Interviewer: What chemical problem does this site pose?

Designer: The target, an HPr domain-containing protein from Lachnospiraceae, sets acidic and basic side chains beside aromatic rings and leucines. An antibody Fv has to accommodate both charges while covering the nonpolar surface. Every structure and outcome here is a computed prediction, with no binding measurements behind it.

Interviewer: The target sequence is: MGVKVLLDSVEKVRDFIDITRSAPYDIDLISGRNTYLDAKSLLGVLSCDCRKPLLLDVHAELEERAEFMSRIEKYVVA

The starting Fv is: VH: QVQLQQSGAELMKPGASVKISCKATGYTFTNYKMAWVKQRPGHGLEWIGEIFPRYGYTNYNEKFKGKATFTADTSSNTAYMQLSSLTSEDSAVYYCARRSRSSAALDYWGQGTTLTVSS VL: DIQMTQTTSSLSASLGDRVTISCRASQDVYYTLNWYQQKPDGTVKLLIYYADNLQSGVPSRFSGSGSGTDYSLTISNLEQEDIATYFCQQTELLPRTFGGGTKLEIK

Here is the predicted structure of the unmutated complex.
């Protein structure tokens, strides 16, 4: 189940990576039909068009997922 | 305890295909990505790519696209790598390795499968 | 591709020594640097992840350090069981890439 985030500055990307790297579960950027990029990778995230919302897949259990979502709330878009 | 048990050594002729298996025990197979690594003397270690068994998503090193194909059987907790159109360049030891969810490091490795391709 | 270079391909040391193995990336990998040990029988273990985090079950005589493009693995108080080849790996960018390895021998 994906969530969209907007990371439209290098500073936002760096702050976001600090959050994702602390997670004990995979967080992927959905890229193409059957491929993905690692949302814990600074260069991976920067390789996306960050002017647009990025689709994340957060591979966590319900409680951990809710905690992660609260930490990234300011980046989330509809 | 996490274990990755790979299929045995293979002796193959050029042009054939081979399928190497990696059976996982001791953890939830569908929650972890599985990587494949090639080791050849004089060429070091090469990351071939990975599969996410739950979804079937794959990432291939461009160098191995068309050579390697990953599949996973979630009912038997087994990952597979098929190598096609074998040449002597494919002679190597091949490892499967589990990718850590927290760091993308390869935290548990199979014992390796030796592939020899000779005419 | 990010190239990983271990300039020392072979290293001899005595029991009890402190040894340092170096790894250089062709560009900044932002701490996403791992170290692996491959024993002579081919078995491979993760030692260090995220440059300086010790994997569970790995002896504390192993440590990692570095930042940017330059990373190191240090083994203090070298033991016979440390005879192995050591590889670094970056996971910042696809494809994932390994250093060429450093073979450690006890003299």
């Amino acid at each position: 189940m994906g969530v969209k985030v907007l990371l439209d500055s290098v500073e936002k990307v760096r702050d976001f990576i600090d959050i994702t790297r602390s997670a004990p579960y995979d967080i992927d950027l959905i890229s193409g039909r059957n491929t993905y990029l690692d949302a814990k990778s600074l260069l991976g995230v920067l390789s996306c068009d960050c002017r647009k919302p990025l689709l994340l897949d957060v591979h966590a259990e319900l409680e951990e997922r809710a905690e992660f979502m609260s930490r990234i709330e300011k980046y989330v878009v509809a | 305890q996490v274990q990755l048990q790979q299929s045995g050594a293979e002796l193959m002729k050029p042009g054939a295909s081979v399928k190497i298996s990696c059976k996982a025990t001791g953890y939830t197979f569908t929650n972890y990505k599985m990587a494949w690594v090639k080791q050849r003397p004089g060429h070091g270690l090469e990351w071939i790519g990975e599969i996410f068994p739950r979804y079937g998503y794959t990432n291939y090193n461009e160098k191995f696209k068309g050579k390697a194909t990953f599949t996973a059987d979630t009912s038997s907790n087994t990952a597979y790598m098929q190598l096609s159109s074998l040449t002597s360049e494919d002679s190597a030891v091949y490892y499967c390795a589990r990718r850590s969810r927290s760091s993308a490091a390869l935290d548990y490795w199979g014992q390796g499968t030796t592939l020899t391709v000779s005419s | 591709d990010i190239q990983m270079t271990q300039t020392t391909s072979s290293l001899s040391a005595s029991l009890g020594d402190r040894v340092t193995i170096s790894c250089r990336a062709s560009q900044d990998v932002y701490y996403t640097l791992n170290w692996y040990q491959q024993k002579p029988d081919g078995t491979v273990k993760l030692l260090i992840y995220y440059a300086d985090n010790l994997q569970s079950g790995v002896p504390s005589r192993f440590s990692g350090s570095g930042s940017g493009t330059d990373y190191s693995l240090t083994i203090s108080n070298l033991e016979q069981e440390d005879i192995a080849t050591y590889f670094c790996q970056q996971t910042e960018l696809l494809p994932r890439t390994f250093g060429g390895g450093t073979k450690l021998e006890i003299k």

Designer: Numbering runs sequentially along each chain. Antibody residues carry VH or VL, and unlabelled residues belong to the target. Each design builds on, and is compared with, the best design so far.

Interviewer: What does VH A104T + VL Y30L do?

Designer: The modelled interface deteriorates sharply. VL Leu30 keeps the tyrosine's contacts with Arg21, Leu42 and Leu43, and VH 104 still only grazes Asp38. Elsewhere, VH Ser102 loses its backbone hydrogen bond to Lys40, though VH Arg99 gains a salt bridge to Asp26. Either mutation could be responsible.

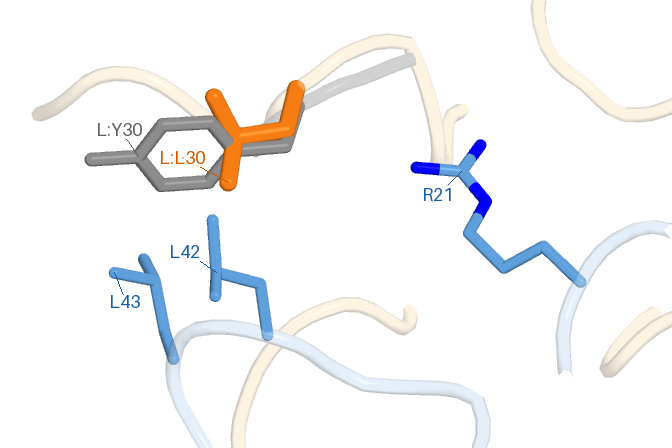
VL Y30L with Arg21, Leu42 and Leu43; close-ups show the old side chain gray, the new one orange and target residues blue. The close-ups each come from a single predicted structure, whose polar contacts are dashed; only those that persist from model to model count as bonds in the text.

Interviewer: And VL Y30F alone?

Designer: The prediction is essentially unchanged, so the starting design stays. Phenylalanine lies against Leu42 and Leu43 as tyrosine does, and the bond to Arg21 comes from its backbone. The hydroxyl appears dispensable.

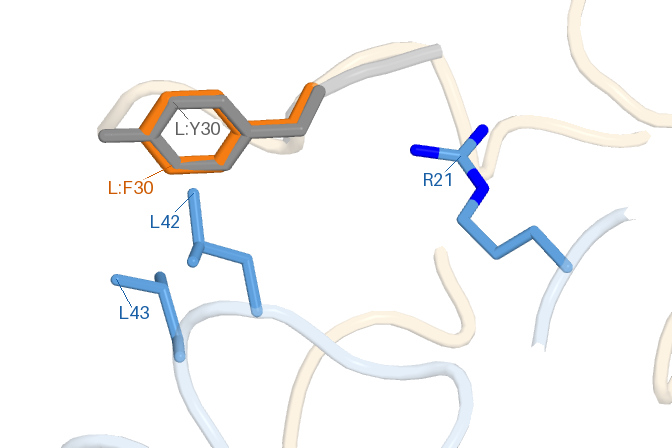
VL Y30F with Arg21, Leu42 and Leu43.

Interviewer: What about VH A104N + VL T32S?

Designer: That pair is disfavored by the calculation. Two marginal contacts become hydrogen bonds, VH Asn104 to Asp38 and VL Ser32 to Arg21. However, Tyr36 loses its packing with VH Lys33 and VH Asn59 and its hydrogen bond with VH Glu50, which may outweigh the additions.

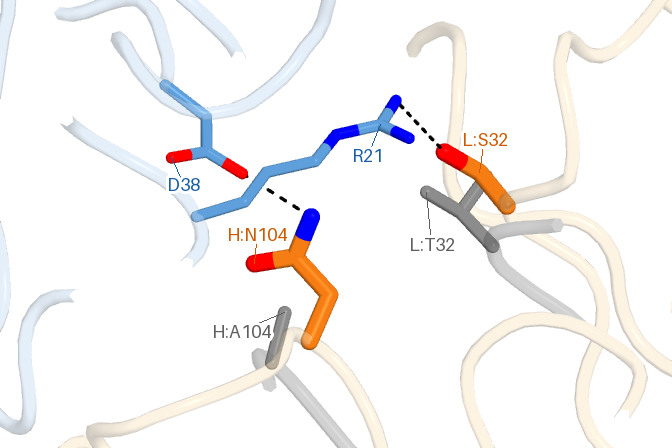
VH A104N + VL T32S with Asp38 and Arg21.

Interviewer: How does VH F52L + VL R96K fare?

Designer: There is no clear predicted change, and neither is kept. VH Leu52 retains the phenylalanine's contact with His59 and adds Tyr36, while VH Tyr55 leaves His59. VL Lys96 gives up the arginine's faint contact with Asp38. The shifts may cancel.

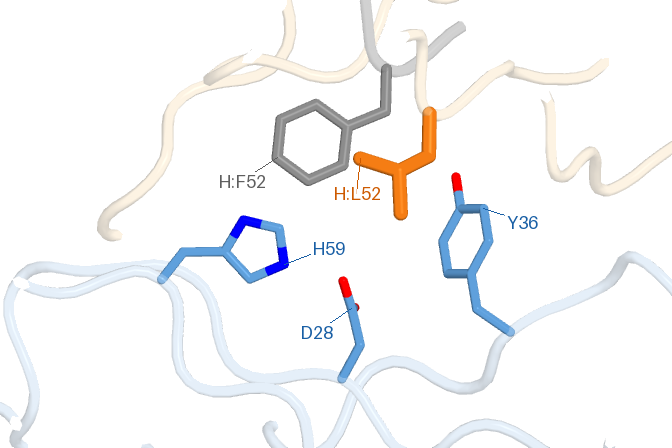
VH F52L with Asp28, Tyr36 and His59.

Interviewer: And VL Y30F + VL R96Y?

Designer: The modelled interface improves, making this the best design so far. VL Phe30 keeps the same partners, VL Tyr96 only brushes Asp38 as arginine does, and VL Thr32 gains a hydrogen bond to Arg21. Since VL Y30F alone is neutral, VL R96Y or the combination probably matters, perhaps by repositioning the loops.

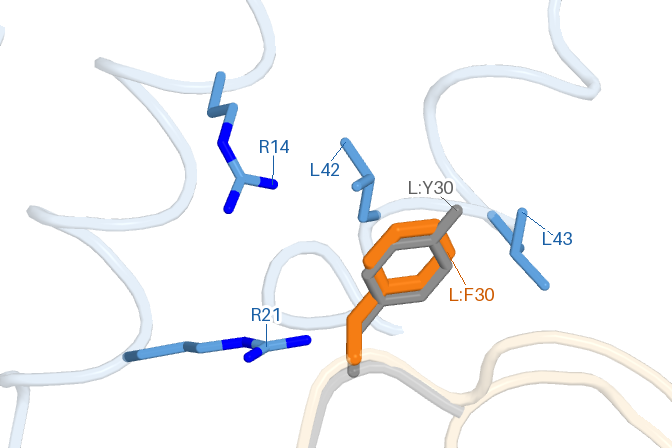
VL Y30F with Arg14, Arg21, Leu42 and Leu43.

Interviewer: What follows from VH T58I + VL T32S?

Designer: A predicted gain, and both carry forward. In this background VH 58 has no lasting target contact as threonine or isoleucine, and VL 32 bonds to Arg21 as threonine or serine. The contacts don't explain the gain or say which mutation supplies it.

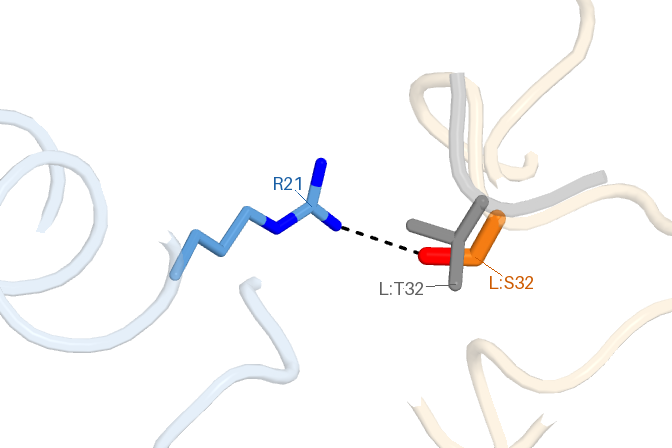
VL T32S with Arg21.

Interviewer: What happens with VL S32E?

Designer: It is much less likely to bind, by the model, which cannot place the antibody with confidence. Glutamate might seem a natural partner for Arg21, but VL Glu92 already pairs with that residue in the starting design. A longer, charged side chain may not fit where serine makes its hydrogen bond.

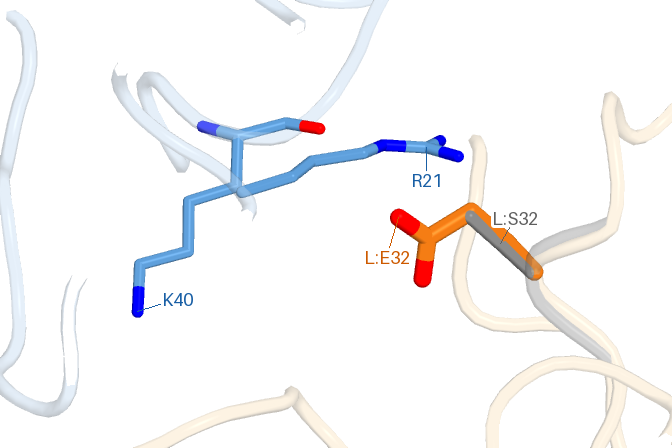
VL S32E laid onto the earlier design's pose, with Arg21 and Lys40.

Interviewer: And VL Q27V?

Designer: The calculation is indifferent, so VL Gln27 stays. Both side chains merely skim Leu43, probably too lightly for the extra hydrophobicity to count.

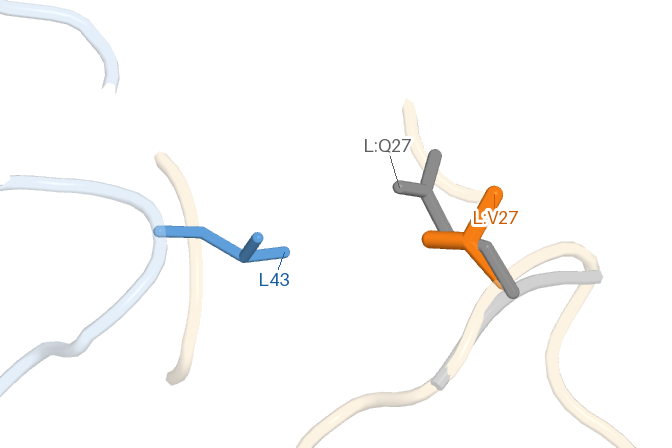
VL Q27V with Leu43.

Interviewer: What does VH F52V do?

Designer: It brings a large predicted loss. Valine touches Tyr36 instead of His59, and hydrogen bonds disappear between VH Tyr55 and His59 and between VH Tyr57 and Asp57. Other new contacts with Tyr36 don't compensate. Phenylalanine and leucine both reach His59, so valine may simply be too short.

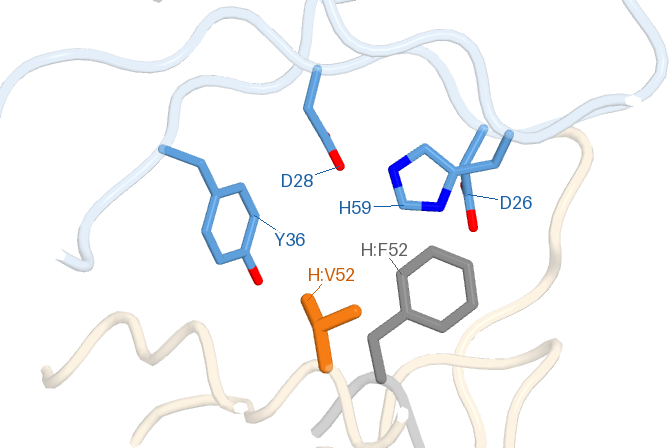
VH F52V with Asp26, Asp28, Tyr36 and His59.

Interviewer: How about VH K33H + VL L94S?

Designer: The calculation strongly disfavors it and finds no reliable pose. VH Lys33 rests against Asp26 and forms a salt bridge with Asp28, which a shorter, mostly neutral histidine would struggle to replace. VL Leu94 only borders Tyr36 and Leu37. I suspect the lysine, but the effects aren't separated.

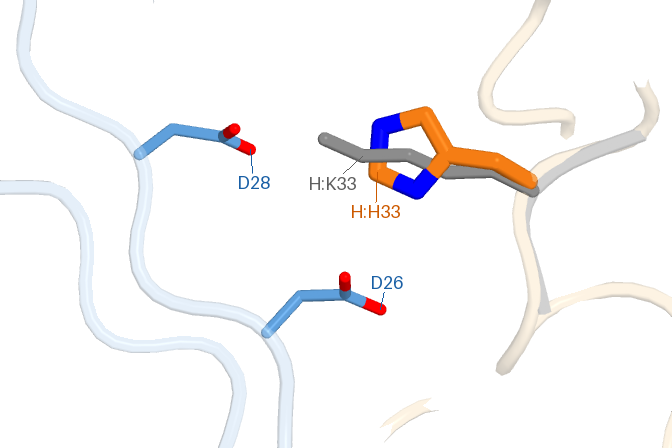
VH K33H laid onto the earlier design's pose, with Asp26 and Asp28.

Interviewer: And VH Y55V + VH Y57E?

Designer: The modelled interface deteriorates badly. VH Val55 loses the tyrosine's packing and hydrogen bond with His59. VH Glu57 still touches Tyr36, but replaces a hydrogen bond to Asp57 with a negative charge near Asp28 and Asp57. Lost contact and repulsion could both contribute.

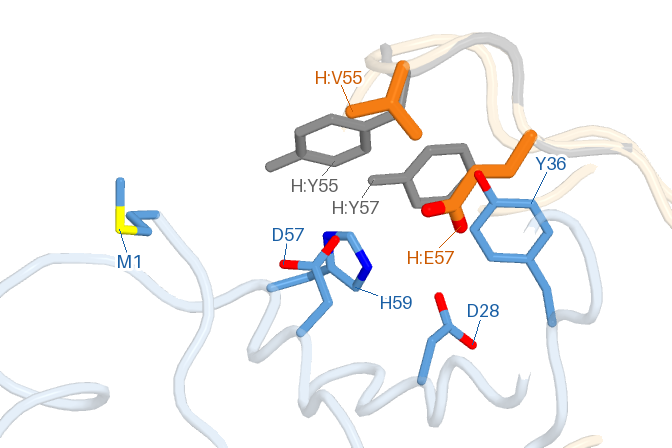
VH Y55V + VH Y57E with Asp28, Tyr36, Asp57 and His59.

Interviewer: What comes of VH N31R?

Designer: The prediction holds level, and the mutation isn't kept. Asparagine hardly reaches Asp26, whereas arginine forms a salt bridge with Glu61. An ion pair at the rim may barely repay the cost of displacing water.

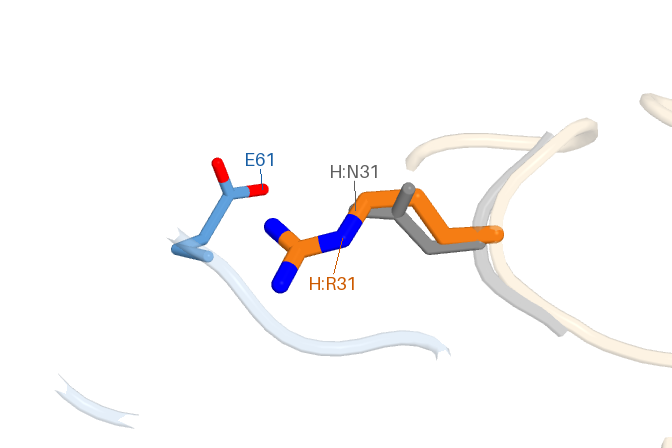
VH N31R with Glu61.

Interviewer: And VH S100Y + VL F30L?

Designer: The predicted loss is severe, with no trustworthy pose. VH Ser100 sits at the fringe of Asp26, where tyrosine could crowd the loop, and VL Leu30 removes the ring covering Leu42 and Leu43. Both designs with that leucine fare poorly, though each carries another mutation.

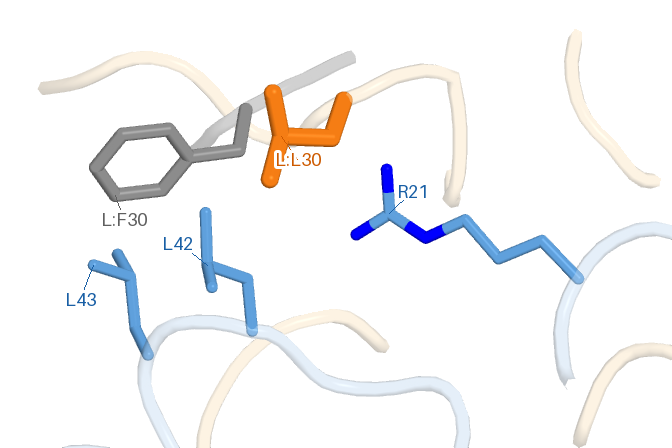
VL F30L with Arg21, Leu42 and Leu43.

Interviewer: What does VH E50Q do?

Designer: It is favored by the calculation and becomes the best design so far. Neither side chain contacts the target consistently in this background, although VL Glu92 gains a hydrogen bond to Ser41. Removing a negative charge may suit this acidic face, but direct contacts don't establish that.

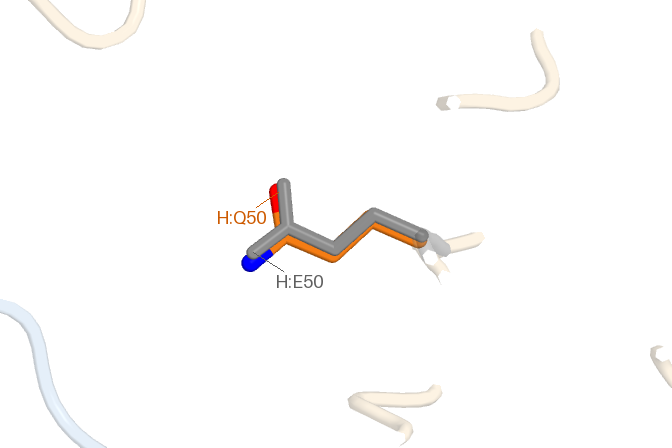
VH E50Q, with no target residue close enough to draw.

Interviewer: How about VH R101L + VL S32A?

Designer: By the model, it is far less likely to bind. VH Leu101 keeps the backbone hydrogen bond to Lys40 but loses the arginine's packing against Tyr25. VL Ala32 drops the serine's contact with Arg21, by now only slight. Arginine's long, flat-ended side chain may suit the Tyr25 ring, though either mutation could matter.

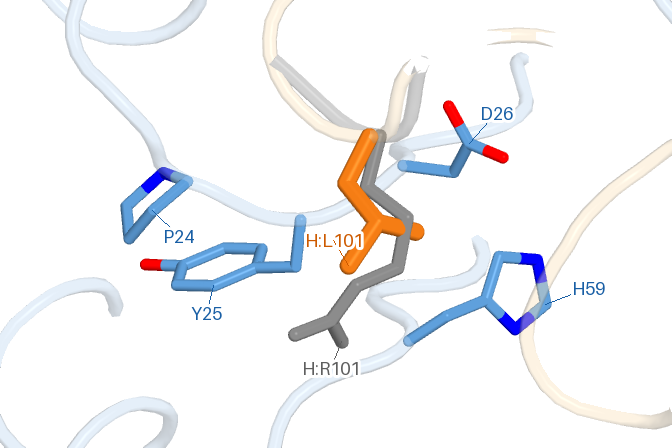
VH R101L with Pro24, Tyr25, Asp26 and His59.

Interviewer: And VL D28N?

Designer: The modelled interface is about the same, so VL Asp28 remains. Either residue just brushes Leu43, and charge seems unimportant there.

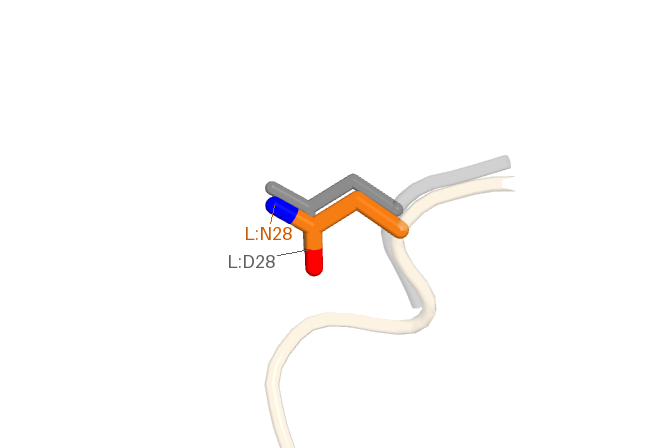
VL D28N, with no target residue close enough to draw.

Interviewer: What about VH Y55R?

Designer: A predicted gain makes it the best design so far. Arginine preserves the tyrosine's packing on His59 and adds a salt bridge to Asp57. It probably succeeds by keeping the reach that valine lacks while complementing the local charge.

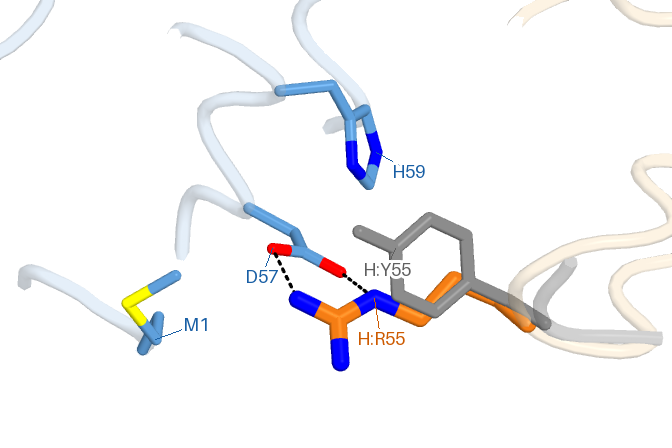
VH Y55R with Met1, Asp57 and His59.

Interviewer: And VH Y57M + VL Y50E?

Designer: That design is heavily disfavored by the calculation. VH Met57 touches Tyr36 and makes a backbone hydrogen bond to it, but loses the tyrosine's packing on Asp28 and Asp57 and its hydrogen bond to Asp57. VL Glu50 loses faint contacts with Arg21 and Lys40. VH Arg55 also leaves His59, and VH Arg101 releases Lys40. The missing tyrosine at VH 57 is a plausible cause, though it isn't isolated.

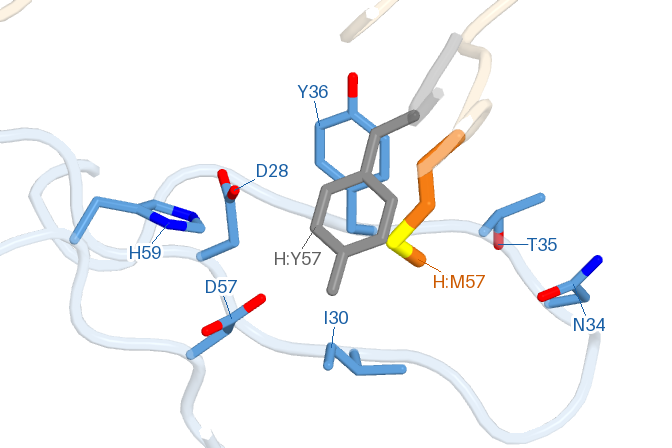
VH Y57M with Asp28, Tyr36, Asp57 and His59.

Interviewer: Which design is best overall?

Designer: The one combining VH E50Q + Y55R + T58I with VL Y30F + T32S + R96Y. Its modelled interface is confident and greatly improved over the start.

Its sequence is: VH: QVQLQQSGAELMKPGASVKISCKATGYTFTNYKMAWVKQRPGHGLEWIGQIFPRRGYINYNEKFKGKATFTADTSSNTAYMQLSSLTSEDSAVYYCARRSRSSAALDYWGQGTTLTVSS VL: DIQMTQTTSSLSASLGDRVTISCRASQDVFYSLNWYQQKPDGTVKLLIYYADNLQSGVPSRFSGSGSGTDYSLTISNLEQEDIATYFCQQTELLPYTFGGGTKLEIK

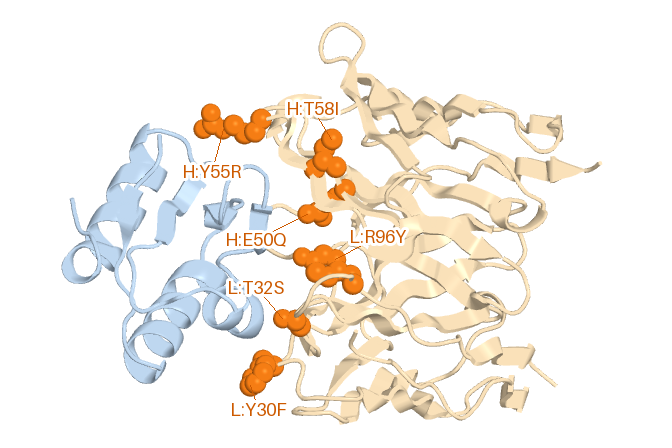
The final complex, with the target pale blue, the binder pale orange and side chains that differ from the start as orange spheres.

Interviewer: What does this target want from a binder?

Designer: The predictions favor positive side chains facing its aspartates: VH Lys33 at Asp28, VH Arg55 at Asp57, and VH Arg99 at Asp26 and Asp38. They favor VH Phe52 reaching His59, VH Tyr57 spanning Tyr36 and Asp57, and VH Arg101 against Tyr25, with the backbones of VH 101 and 102 holding Lys40.

Across the site, the favored arrangement has an aromatic ring at VL 30 over Leu42 and Leu43, VL Leu93 against Leu43, and a small hydroxyl side chain at VL 32 beside Arg21. VL Glu92 pairs with Arg21 and hydrogen-bonds to Ser41 and the neighboring backbone.

The calculations argue against glutamate at VL 32, a short side chain at VH 52 and, less certainly, acids facing the aspartates. Extra hydrogen bonds or peripheral salt bridges do not guarantee a predicted gain, especially when established contacts are lost.